The target is a phosphopantetheine-binding protein from Streptomyces: MYETLSRLLVQEFGISSDLVHPQSTARALEMDSLSLAELTVMITERTGLRFDEGGVTLDSTLEDIATHFVPSGEGTSPHGDSMPSVLE

The starting antibody Fv, with heavy (H:) and light (L:) chains each numbered sequentially, is: VH: EVQLVESGGGLVQPGRSLRLSCTASGFTSTPIIISWVRQAPGKGLEWVAEIHYAGQFIHTEYAESVKGRFTISRDDSKSIVYLQMNSLRTEDTALYYCTRSIHERAPGSARYYIAMDVWGKGTTVTVSS VL: DIQMTQSPSSVSASVGDRVTITCRASQSISSFLNWYQQKPGKAPKLLIYAASKLQSGVPSRFSGSGSGTDFTLTISSLQPEDFASYFCQQTNNPPWTFGGGTKVEME

Predicted complex (target, then binder):
Amino acid sequence: MYETLSRLLVQEFGISSDLVHPQSTARALEMDSLSLAELTVMITERTGLRFDEGGVTLDSTLEDIATHFVPSGEGTSPHGDSMPSVLE
Amino acid sequence: EVQLVESGGGLVQPGRSLRLSCTASGFTSTPIIISWVRQAPGKGLEWVAEIHYAGQFIHTEYAESVKGRFTISRDDSKSIVYLQMNSLRTEDTALYYCTRSIHERAPGSARYYIAMDVWGKGTTVTVSS
Amino acid sequence: DIQMTQSPSSVSASVGDRVTITCRASQSISSFLNWYQQKPGKAPKLLIYAASKLQSGVPSRFSGSGSGTDFTLTISSLQPEDFASYFCQQTNNPPWTFGGGTKVEME
């Protein structure tokens, strides 16, 4: 999971690969709550996993965030609301 | 047409509580960044609180002047955002606006430009003896 | 907190004048700055975001410039509907602080 997260940060967000380490925090990468939300949607849509946001903040490390992607027994949206896009 | 409609304002005594509601309509997708901004009579704008919403991820922020007294929340079954205001003070007297922010990713960055592009007409809160 | 100092606090101007309003941040905010217009009795309206990007539907006589700590809103030729208050806002770090406002009023 960390490898997928790391690749998306570099390829989709344009973050320098030199800055992306397991111990990096989202805040240290200059991510905000919106960037983090988009990253989680990208991962869940591509993998079918769900995101368990419990305790995750901008000060969480990337390796910790990666542990929050868990198998979905049903492949349903992790939230009861359909929010496939962050923009209108 | 996209709209934000605030309600729940009124006259209350210091130390009392009030709950504001912001109802969103006309949006093609559920707004994910909603803020409260207040304006005291004859004064400038003051950001109060914000809720970010994407899937299960929820983030809230508060101005220091209201932290511990105000709580922003959203009803996921409805497009309604609440501002619960406890322990009200006379300095909380203001017109309270609900806002939606758009966001645009800054080039070569994980950062977003965020701007309040939709504003409601506001609801007045008066805290007076 | 990032403090936003806006100047002047008011300006008297005539239709056709070029009006310049400045906003200074207490620390670098890169280009994370917005400009809003507010007419009496009305809600604010977004004019410019990202320091210089014109919001859809805003007349081209409005322009924004600056990066870092010093920012400028310019109205190239003031129109009757431009008599209003103008506010800058930083979105670099919470809290999302506004400037104190500039009132543009008829001479």
């Amino acid at each position: 999971m960390y490898e997928t997260l790391s690749r998306l940060l570099v390829q989709e967000f344009g973050i320098s690969s030199d800055l992306v380490h397991p111990q990096s925090t989202a805040r240290a990468l200059e991510m905000d709550s919106l960037s983090l939300a988009e990253l989680t949607v990208m991962i869940t849509e591509r993998t079918g996993l769900r995101f368990d946001e419990g305790g995750v903040t901008l000060d969480s490390t990337l390796e910790d965030i990666a542990t929050h992607f868990v198998p979905s027994g049903e492949g349903t949206s992790p939230h009861g609301d359909s929010m496939p896009s962050v923009l209108e | 047409e996209v709209q934000l409609v605030e309600s729940g304002g009124g006259l209350v005594q210091p130390g009392r509580s009030l709950r504001l509601s912001c109802t969103a309509s006309g949006f093609t997708s559920t707004p994910i960044i909603i803020s409260w901004v207040r304006q005291a009579p004859g004064k400038g704008l003051e950001w109060v609180a914000e809720i970010h919403y994407a899937g299960q991820f929820i983030h809230t922020e508060y101005a220091e002047s209201v932290k511990g007294r105000f709580t922003i929340s959203r009803d996921d079954s409805k497009s309604i955002v609440y501002l619960q205001m406890n322990s009200l003070r006379t300095e909380d007297t203001a017109l309270y606006y609900c806002t939606r922010s758009i966001h645009e990713r800054a080039p070569g960055s994980a950062r977003y430009y965020i701007a309040m592009d939709v504003w409601g007409k506001g609801t007045t809160v008066t805290v007076s003896s | 907190d990032i403090q936003m100092t806006q100047s002047p606090s008011s300006v008297s101007a005539s239709v056709g004048d070029r009006v310049t309003i400045t906003c200074r941040a207490s620390q670098s905010i890169s280009s994370f700055l917005n400009w809003y217009q507010q007419k009496p009795g009305k809600a604010p309206k977004l004019l410019i975001y990202a320091a210089s990007k014109l919001q859809s539907g805003v007349p081209s006589r409005f322009s924004g410039s600056g990066s870092g700590t010093d920012f400028t809103l310019t109205i190239s030729s003031l129109q009757p509907e431009d008599f209003a208050s103008y506010f800058c806002q930083q979105t670099n770090n919470p809290p999302w602080t506004f400037g104190g406002g500039t009132k543009v009023e008829m001479e």

Every structure and outcome here is a computed prediction, and none rests on a binding measurement.

What happens if we change H:isoleucine 32 to leucine, in CDR-H1? Predicted affinity stays about the same, and the starting design remains the current lead. Neither version can be placed reliably on the target, so there are no trustworthy contacts to compare.

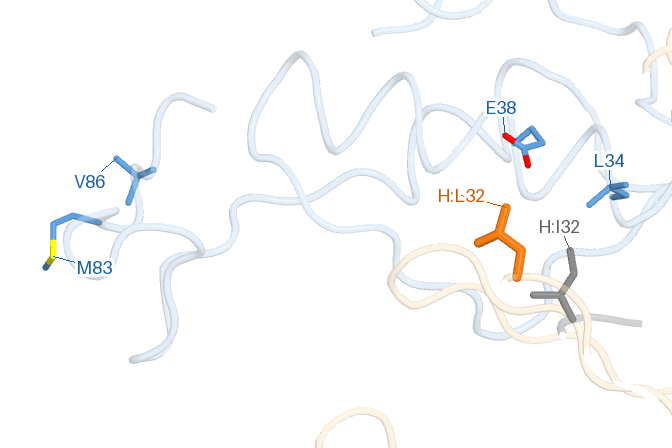
H:isoleucine 32 to leucine near target Leu34 and Glu38, with the old side chain gray, the new one orange and target residues blue. The close-ups each come from a single predicted structure, whose polar contacts are dashed; the description keeps to bonds found in a majority of the models.

How about H:tyrosine 53 to serine, in CDR-H2? The modelled interface is about as good as before, and the lead stands. The small serine finds no lasting partner on the target, while the uncertain starting pose leaves the tyrosine's role unknown.

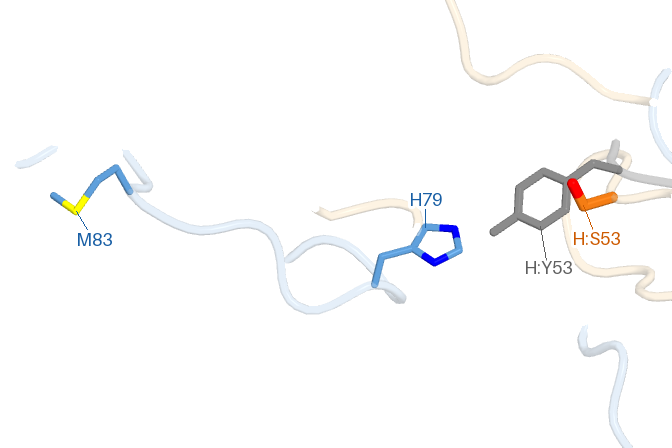
H:tyrosine 53 to serine, with target His79 and Met83.

What does H:glutamine 56 to asparagine, in the same loop, do? Predicted affinity is far higher, and this variant becomes the current lead. A defined pose emerges, in which H:Asn56 hydrogen-bonds to the backbone of target Phe51 and rests against that residue. Asparagine carries the same amide as glutamine on an arm one carbon shorter, which may position it better for that backbone.

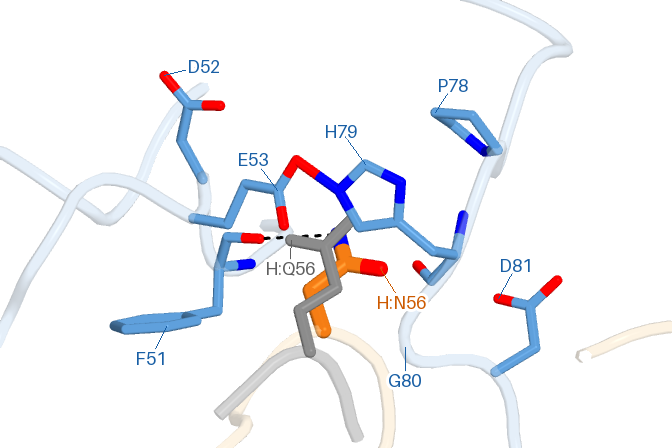
H:glutamine 56 to asparagine, with target Phe51, Asp52 and Glu53.

Next door, what follows from H:glycine 55 to leucine? The modelled interface deteriorates, so glycine stays. Leucine reaches target Phe51, where glycine has no consistent contact, but the pose moves. H:His103 gains packing against target Glu38, while the backbone of H:Tyr112 loses its hydrogen bond to target Asp32. The added bulk seems to cost more elsewhere than it earns locally.

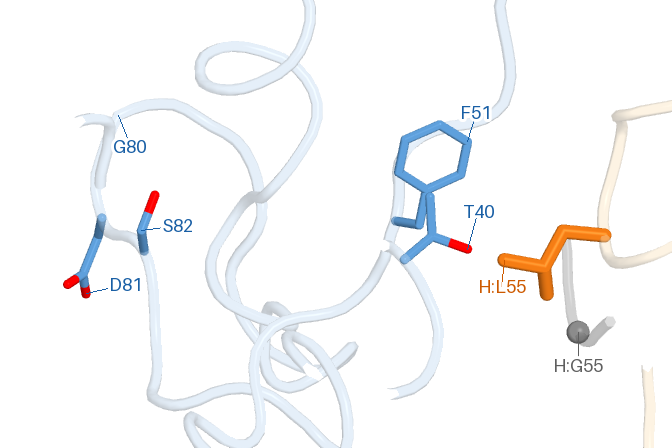
H:glycine 55 to leucine, with target Thr40 and Phe51.

And H:glycine 26 to tryptophan, in CDR-H1? This replacement is expected to reduce affinity and is dropped. The glycine has no regular target partner, and with tryptophan the pose becomes uncertain. Contacts do not explain the loss, though the loop may need glycine's backbone freedom.

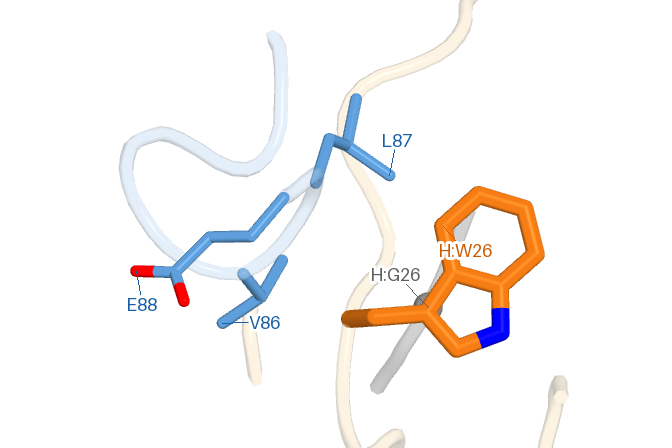
H:glycine 26 to tryptophan, laid onto the earlier design's pose, with target Val86, Leu87 and Glu88.

What if CDR-H3 takes both H:histidine 103 to tyrosine and H:tyrosine 112 to histidine? The modelled interface improves, and both replacements join H:Asn56 in the current lead. Position 103 trades a hydrogen bond to target Glu38 for packing against target Leu34. H:His112 keeps the tyrosine's backbone bond to target Asp32 and its contact with target Leu34 and Ser35, and adds side-chain hydrogen bonds to target Asp32 and Glu38.

As the pose adjusts, H:Arg105 forms a salt bridge with target Glu38, and H:Arg111 leaves target Asp32. Better pairing with these acidic residues is a plausible cause of the gain, but neither replacement can be credited alone.

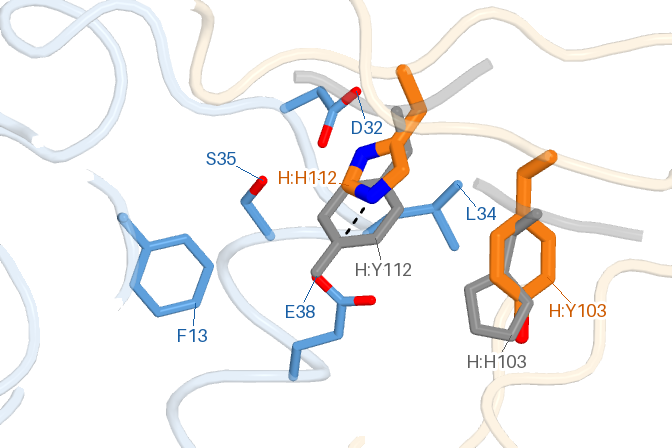
H:histidine 103 to tyrosine and H:tyrosine 112 to histidine, with target Asp32, Leu34, Ser35 and Glu38.

How does H:alanine 110 to glycine, also in CDR-H3, fare? Predicted affinity is lower, and alanine is retained. Its methyl group nestles against target Ile15 and Met31. Glycine gives up that packing in a shifted pose, although it keeps the backbone hydrogen bond to target Ser35 and adds one to the backbone of target Asp32. The extra bond apparently cannot make up for the hydrophobic contact.

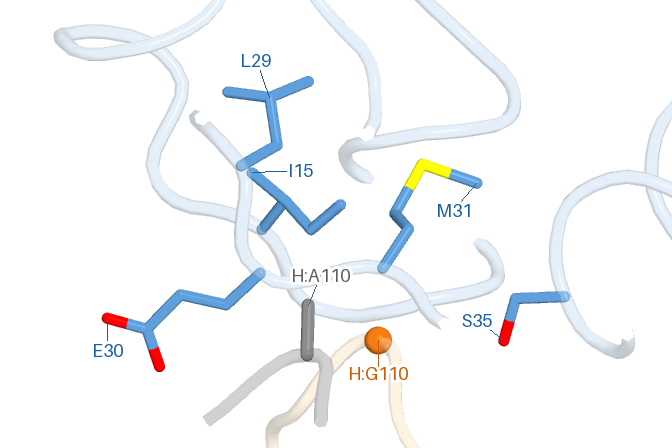
H:alanine 110 to glycine, with target Ile15, Met31 and Ser35.

Back in CDR-H1, what comes of H:proline 31 to tryptophan? Little change in affinity is expected, and the lead keeps proline. Both residues lie against target Leu34, Ala37 and Glu38, and tryptophan extends along the helix to target Val41. The binder shifts, bringing H:Ala110 to target Phe13 but parting H:Ile33 from target Leu34 and breaking the hydrogen bonds of H:His52 and H:Asn56. Gains and losses appear to cancel.

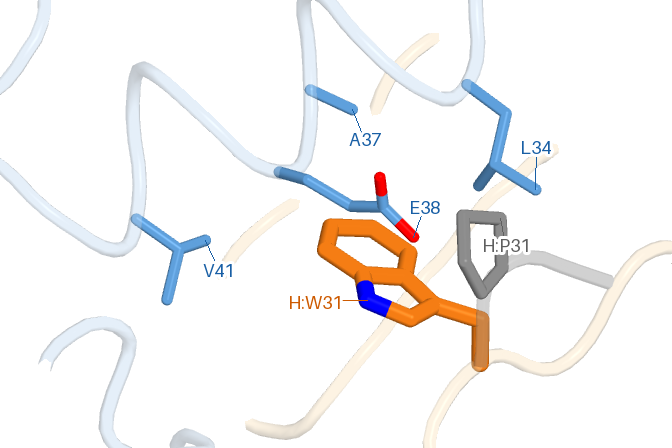
H:proline 31 to tryptophan, with target Leu34, Ala37, Glu38 and Val41.

What about H:proline 31 to leucine? Predicted affinity is essentially unchanged, and the lead holds. Leucine preserves proline's contact with target Leu34 and Ala37 but not Glu38. Elsewhere, H:His52 meets target Leu34 and H:Ala110 loses target Ile15. Position 31 seems to accept nonpolar side chains of quite different sizes.

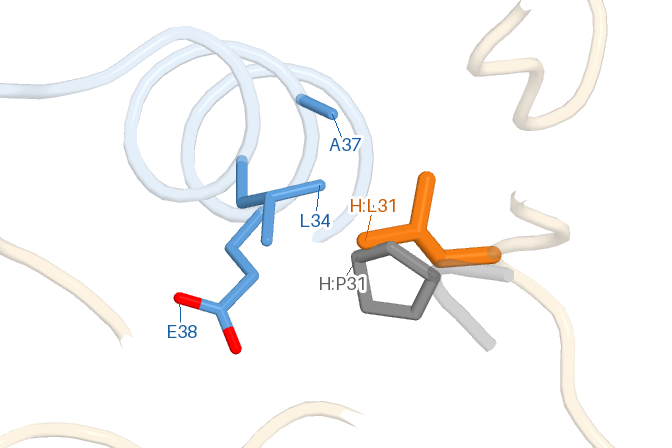
H:proline 31 to leucine, with target Leu34, Ala37 and Glu38.

What would you expect from H:phenylalanine 57 to leucine, in CDR-H2, together with H:tyrosine 103 to valine? The modelled interface deteriorates sharply, and the pair is discarded. Phenylalanine spans target Leu36, Ala37, Thr40 and Phe51, whereas leucine only grazes target Ala37 and Thr40. Valine still meets target Leu34, as tyrosine does. In the altered pose, H:Arg111 gains a salt bridge to target Asp32, but H:Asn56 loses its hydrogen bond. The contacts point toward the missing ring at 57, although the pair cannot establish that.

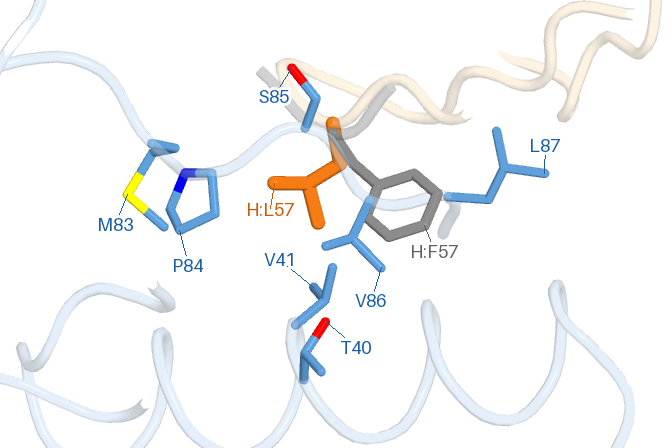
H:phenylalanine 57 to leucine, with the old binder laid onto the new pose, near target Thr40 and Val41.

Where does H:asparagine 56 to methionine take us? It is expected to reduce affinity, so asparagine stays. Methionine has no side-chain donor for the bond to the target Phe51 backbone and merely brushes target Phe51 and Glu53. H:Ala110 picks up target Phe13, but H:Pro31 comes away from the target helix.

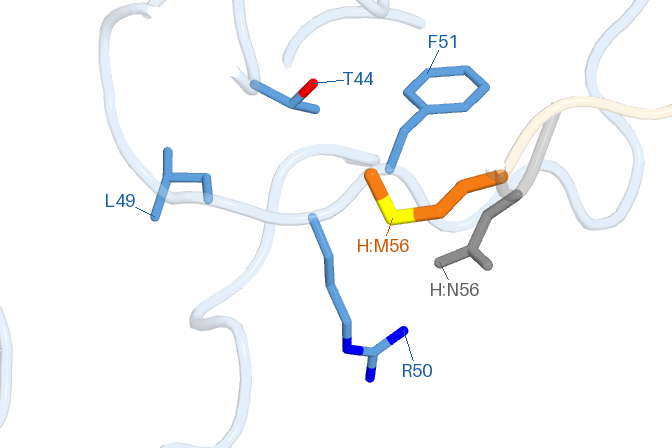
H:asparagine 56 to methionine, with target Leu49, Arg50 and Phe51.

What is the effect of H:histidine 112 to isoleucine? Predicted affinity is far lower, and histidine is kept. The variant has no dependable pose, so we can reason only from what is removed: a flat ring that lies against target Leu34 and Ser35 and hydrogen-bonds to target Asp32 and Glu38. Since tyrosine also supports a defined pose without those side-chain bonds, ring shape may matter alongside polarity.

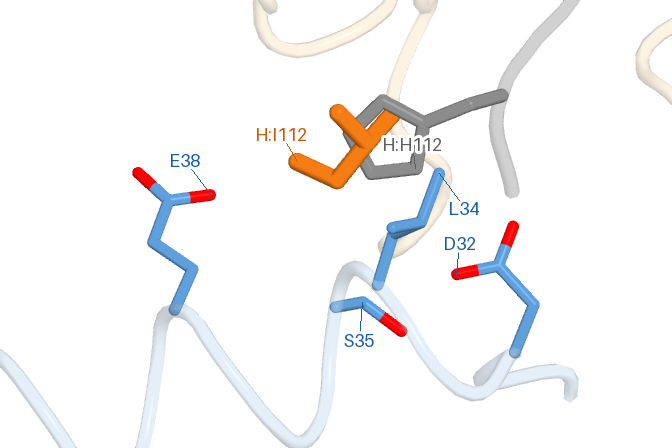
H:histidine 112 to isoleucine, with target Asp32, Leu34, Ser35 and Glu38.

How does H:asparagine 56 to valine compare with the lead? The modelled interface deteriorates, and the variant is set aside. Valine leans on target Glu53 instead of bonding to the target Phe51 backbone. The pose moves and, as with methionine, H:Ala110 gains target Phe13 while H:Pro31 loses the helix. Taken together, the residues tried here suggest that both a polar tip and a short reach count.

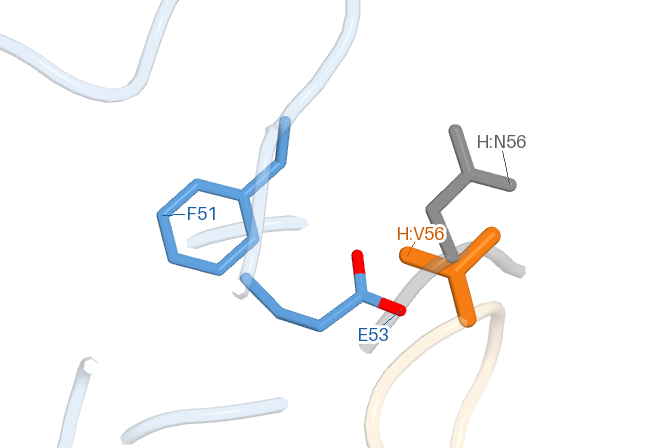
H:asparagine 56 to valine, with target Phe51 and Glu53.

What results from pairing H:phenylalanine 57 to glycine with H:arginine 111 to isoleucine? The combination is expected to reduce affinity greatly and is not carried forward. Glycine offers a backbone hydrogen bond to target Glu53 in place of all the ring's packing. In CDR-H3, arginine's contact with target Glu30 gives way to glancing ones with target Glu30, Asp32 and Ser35. The binder resettles, with new contacts for H:Ala110 and H:His52 but H:Pro31 off the helix. Either replacement, or both, could be responsible.

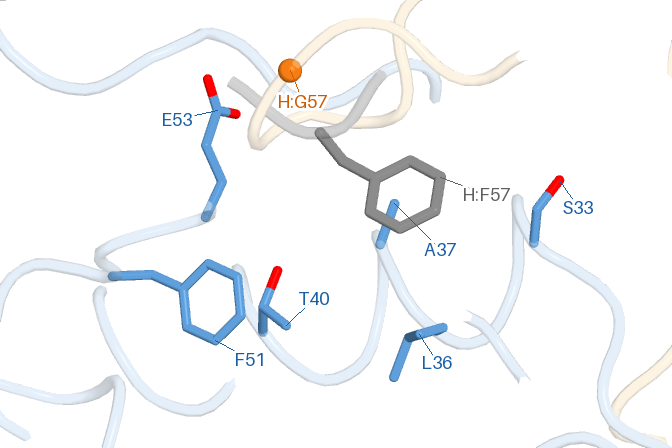
H:phenylalanine 57 to glycine, with target Leu36, Ala37, Thr40, Phe51 and Glu53.

What happens with H:histidine 52 to leucine, in CDR-H2? This is expected to enhance affinity, and the variant becomes the current lead. Histidine hydrogen-bonds to target Ser33, whereas leucine fits against both target Ser33 and Leu34. With a shift in pose, H:His59 takes over the bond to the serine. The likely benefit is added hydrophobic contact without leaving a polar group unpaired.

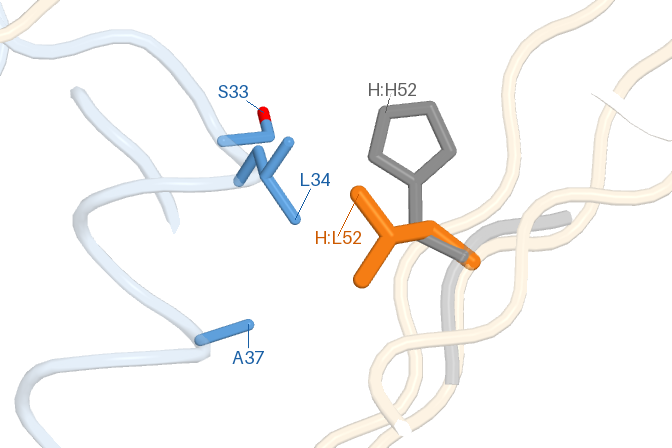
H:histidine 52 to leucine, with target Ser33, Leu34 and Ala37.

And if H:proline 31 to threonine accompanies H:phenylalanine 57 to leucine? Predicted affinity is much lower, so the lead is unchanged. Threonine hardly reaches target Leu34, on which proline rests, and leucine retains only target Phe51 among the ring's partners. The pose changes, H:Arg111 meets target Met31, and H:Asn56 loses its hydrogen bond. Every variant lacking H:Phe57 suffers a large predicted loss, though each also carries another replacement.

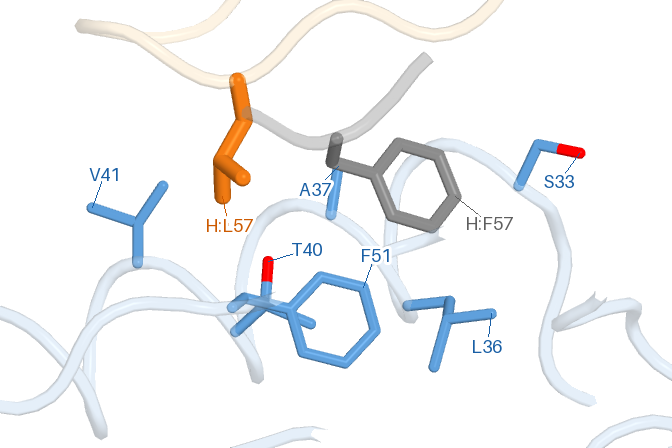
H:phenylalanine 57 to leucine, with target Leu36, Ala37, Thr40 and Phe51.

The best design overall carries H:Leu52, H:Asn56, H:Tyr103 and H:His112, with a confidently modelled interface and far higher predicted affinity than the start: VH: EVQLVESGGGLVQPGRSLRLSCTASGFTSTPIIISWVRQAPGKGLEWVAEILYAGNFIHTEYAESVKGRFTISRDDSKSIVYLQMNSLRTEDTALYYCTRSIYERAPGSARHYIAMDVWGKGTTVTVSS VL: DIQMTQSPSSVSASVGDRVTITCRASQSISSFLNWYQQKPGKAPKLLIYAASKLQSGVPSRFSGSGSGTDFTLTISSLQPEDFASYFCQQTNNPPWTFGGGTKVEME

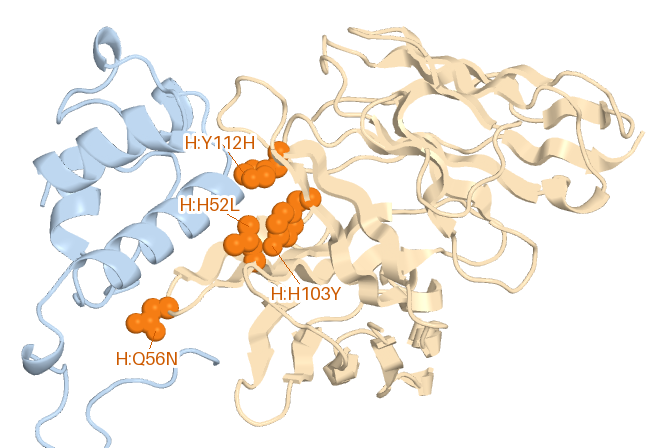
The whole final complex, with the target pale blue, the binder pale orange and side chains that differ from the start as orange spheres.

So what does this target want from a binder? The predictions favor heavy-chain loops that cover its hydrophobic patches and pair with the polar groups around them. H:Leu52, H:Tyr103 and the more tolerant H:Pro31 surround target Leu34, the methyl of H:Ala110 fits against target Ile15 and Met31, and an aromatic ring at H:Phe57 appears to bridge the target's helix and its Phe51. On the polar side, the predictions favor a short amide at H:Asn56 for the target Phe51 backbone and a hydrogen-bonding ring at H:His112 for target Asp32 and Glu38, supported by H:Arg105 at target Glu38 and H:His59 at target Ser33.

They argue against bulky replacements for H:Gly26 and H:Gly55, longer or nonpolar ones for H:Asn56, trimming H:Ala110 to glycine, and removing the ring of H:His112 or, probably, H:Phe57.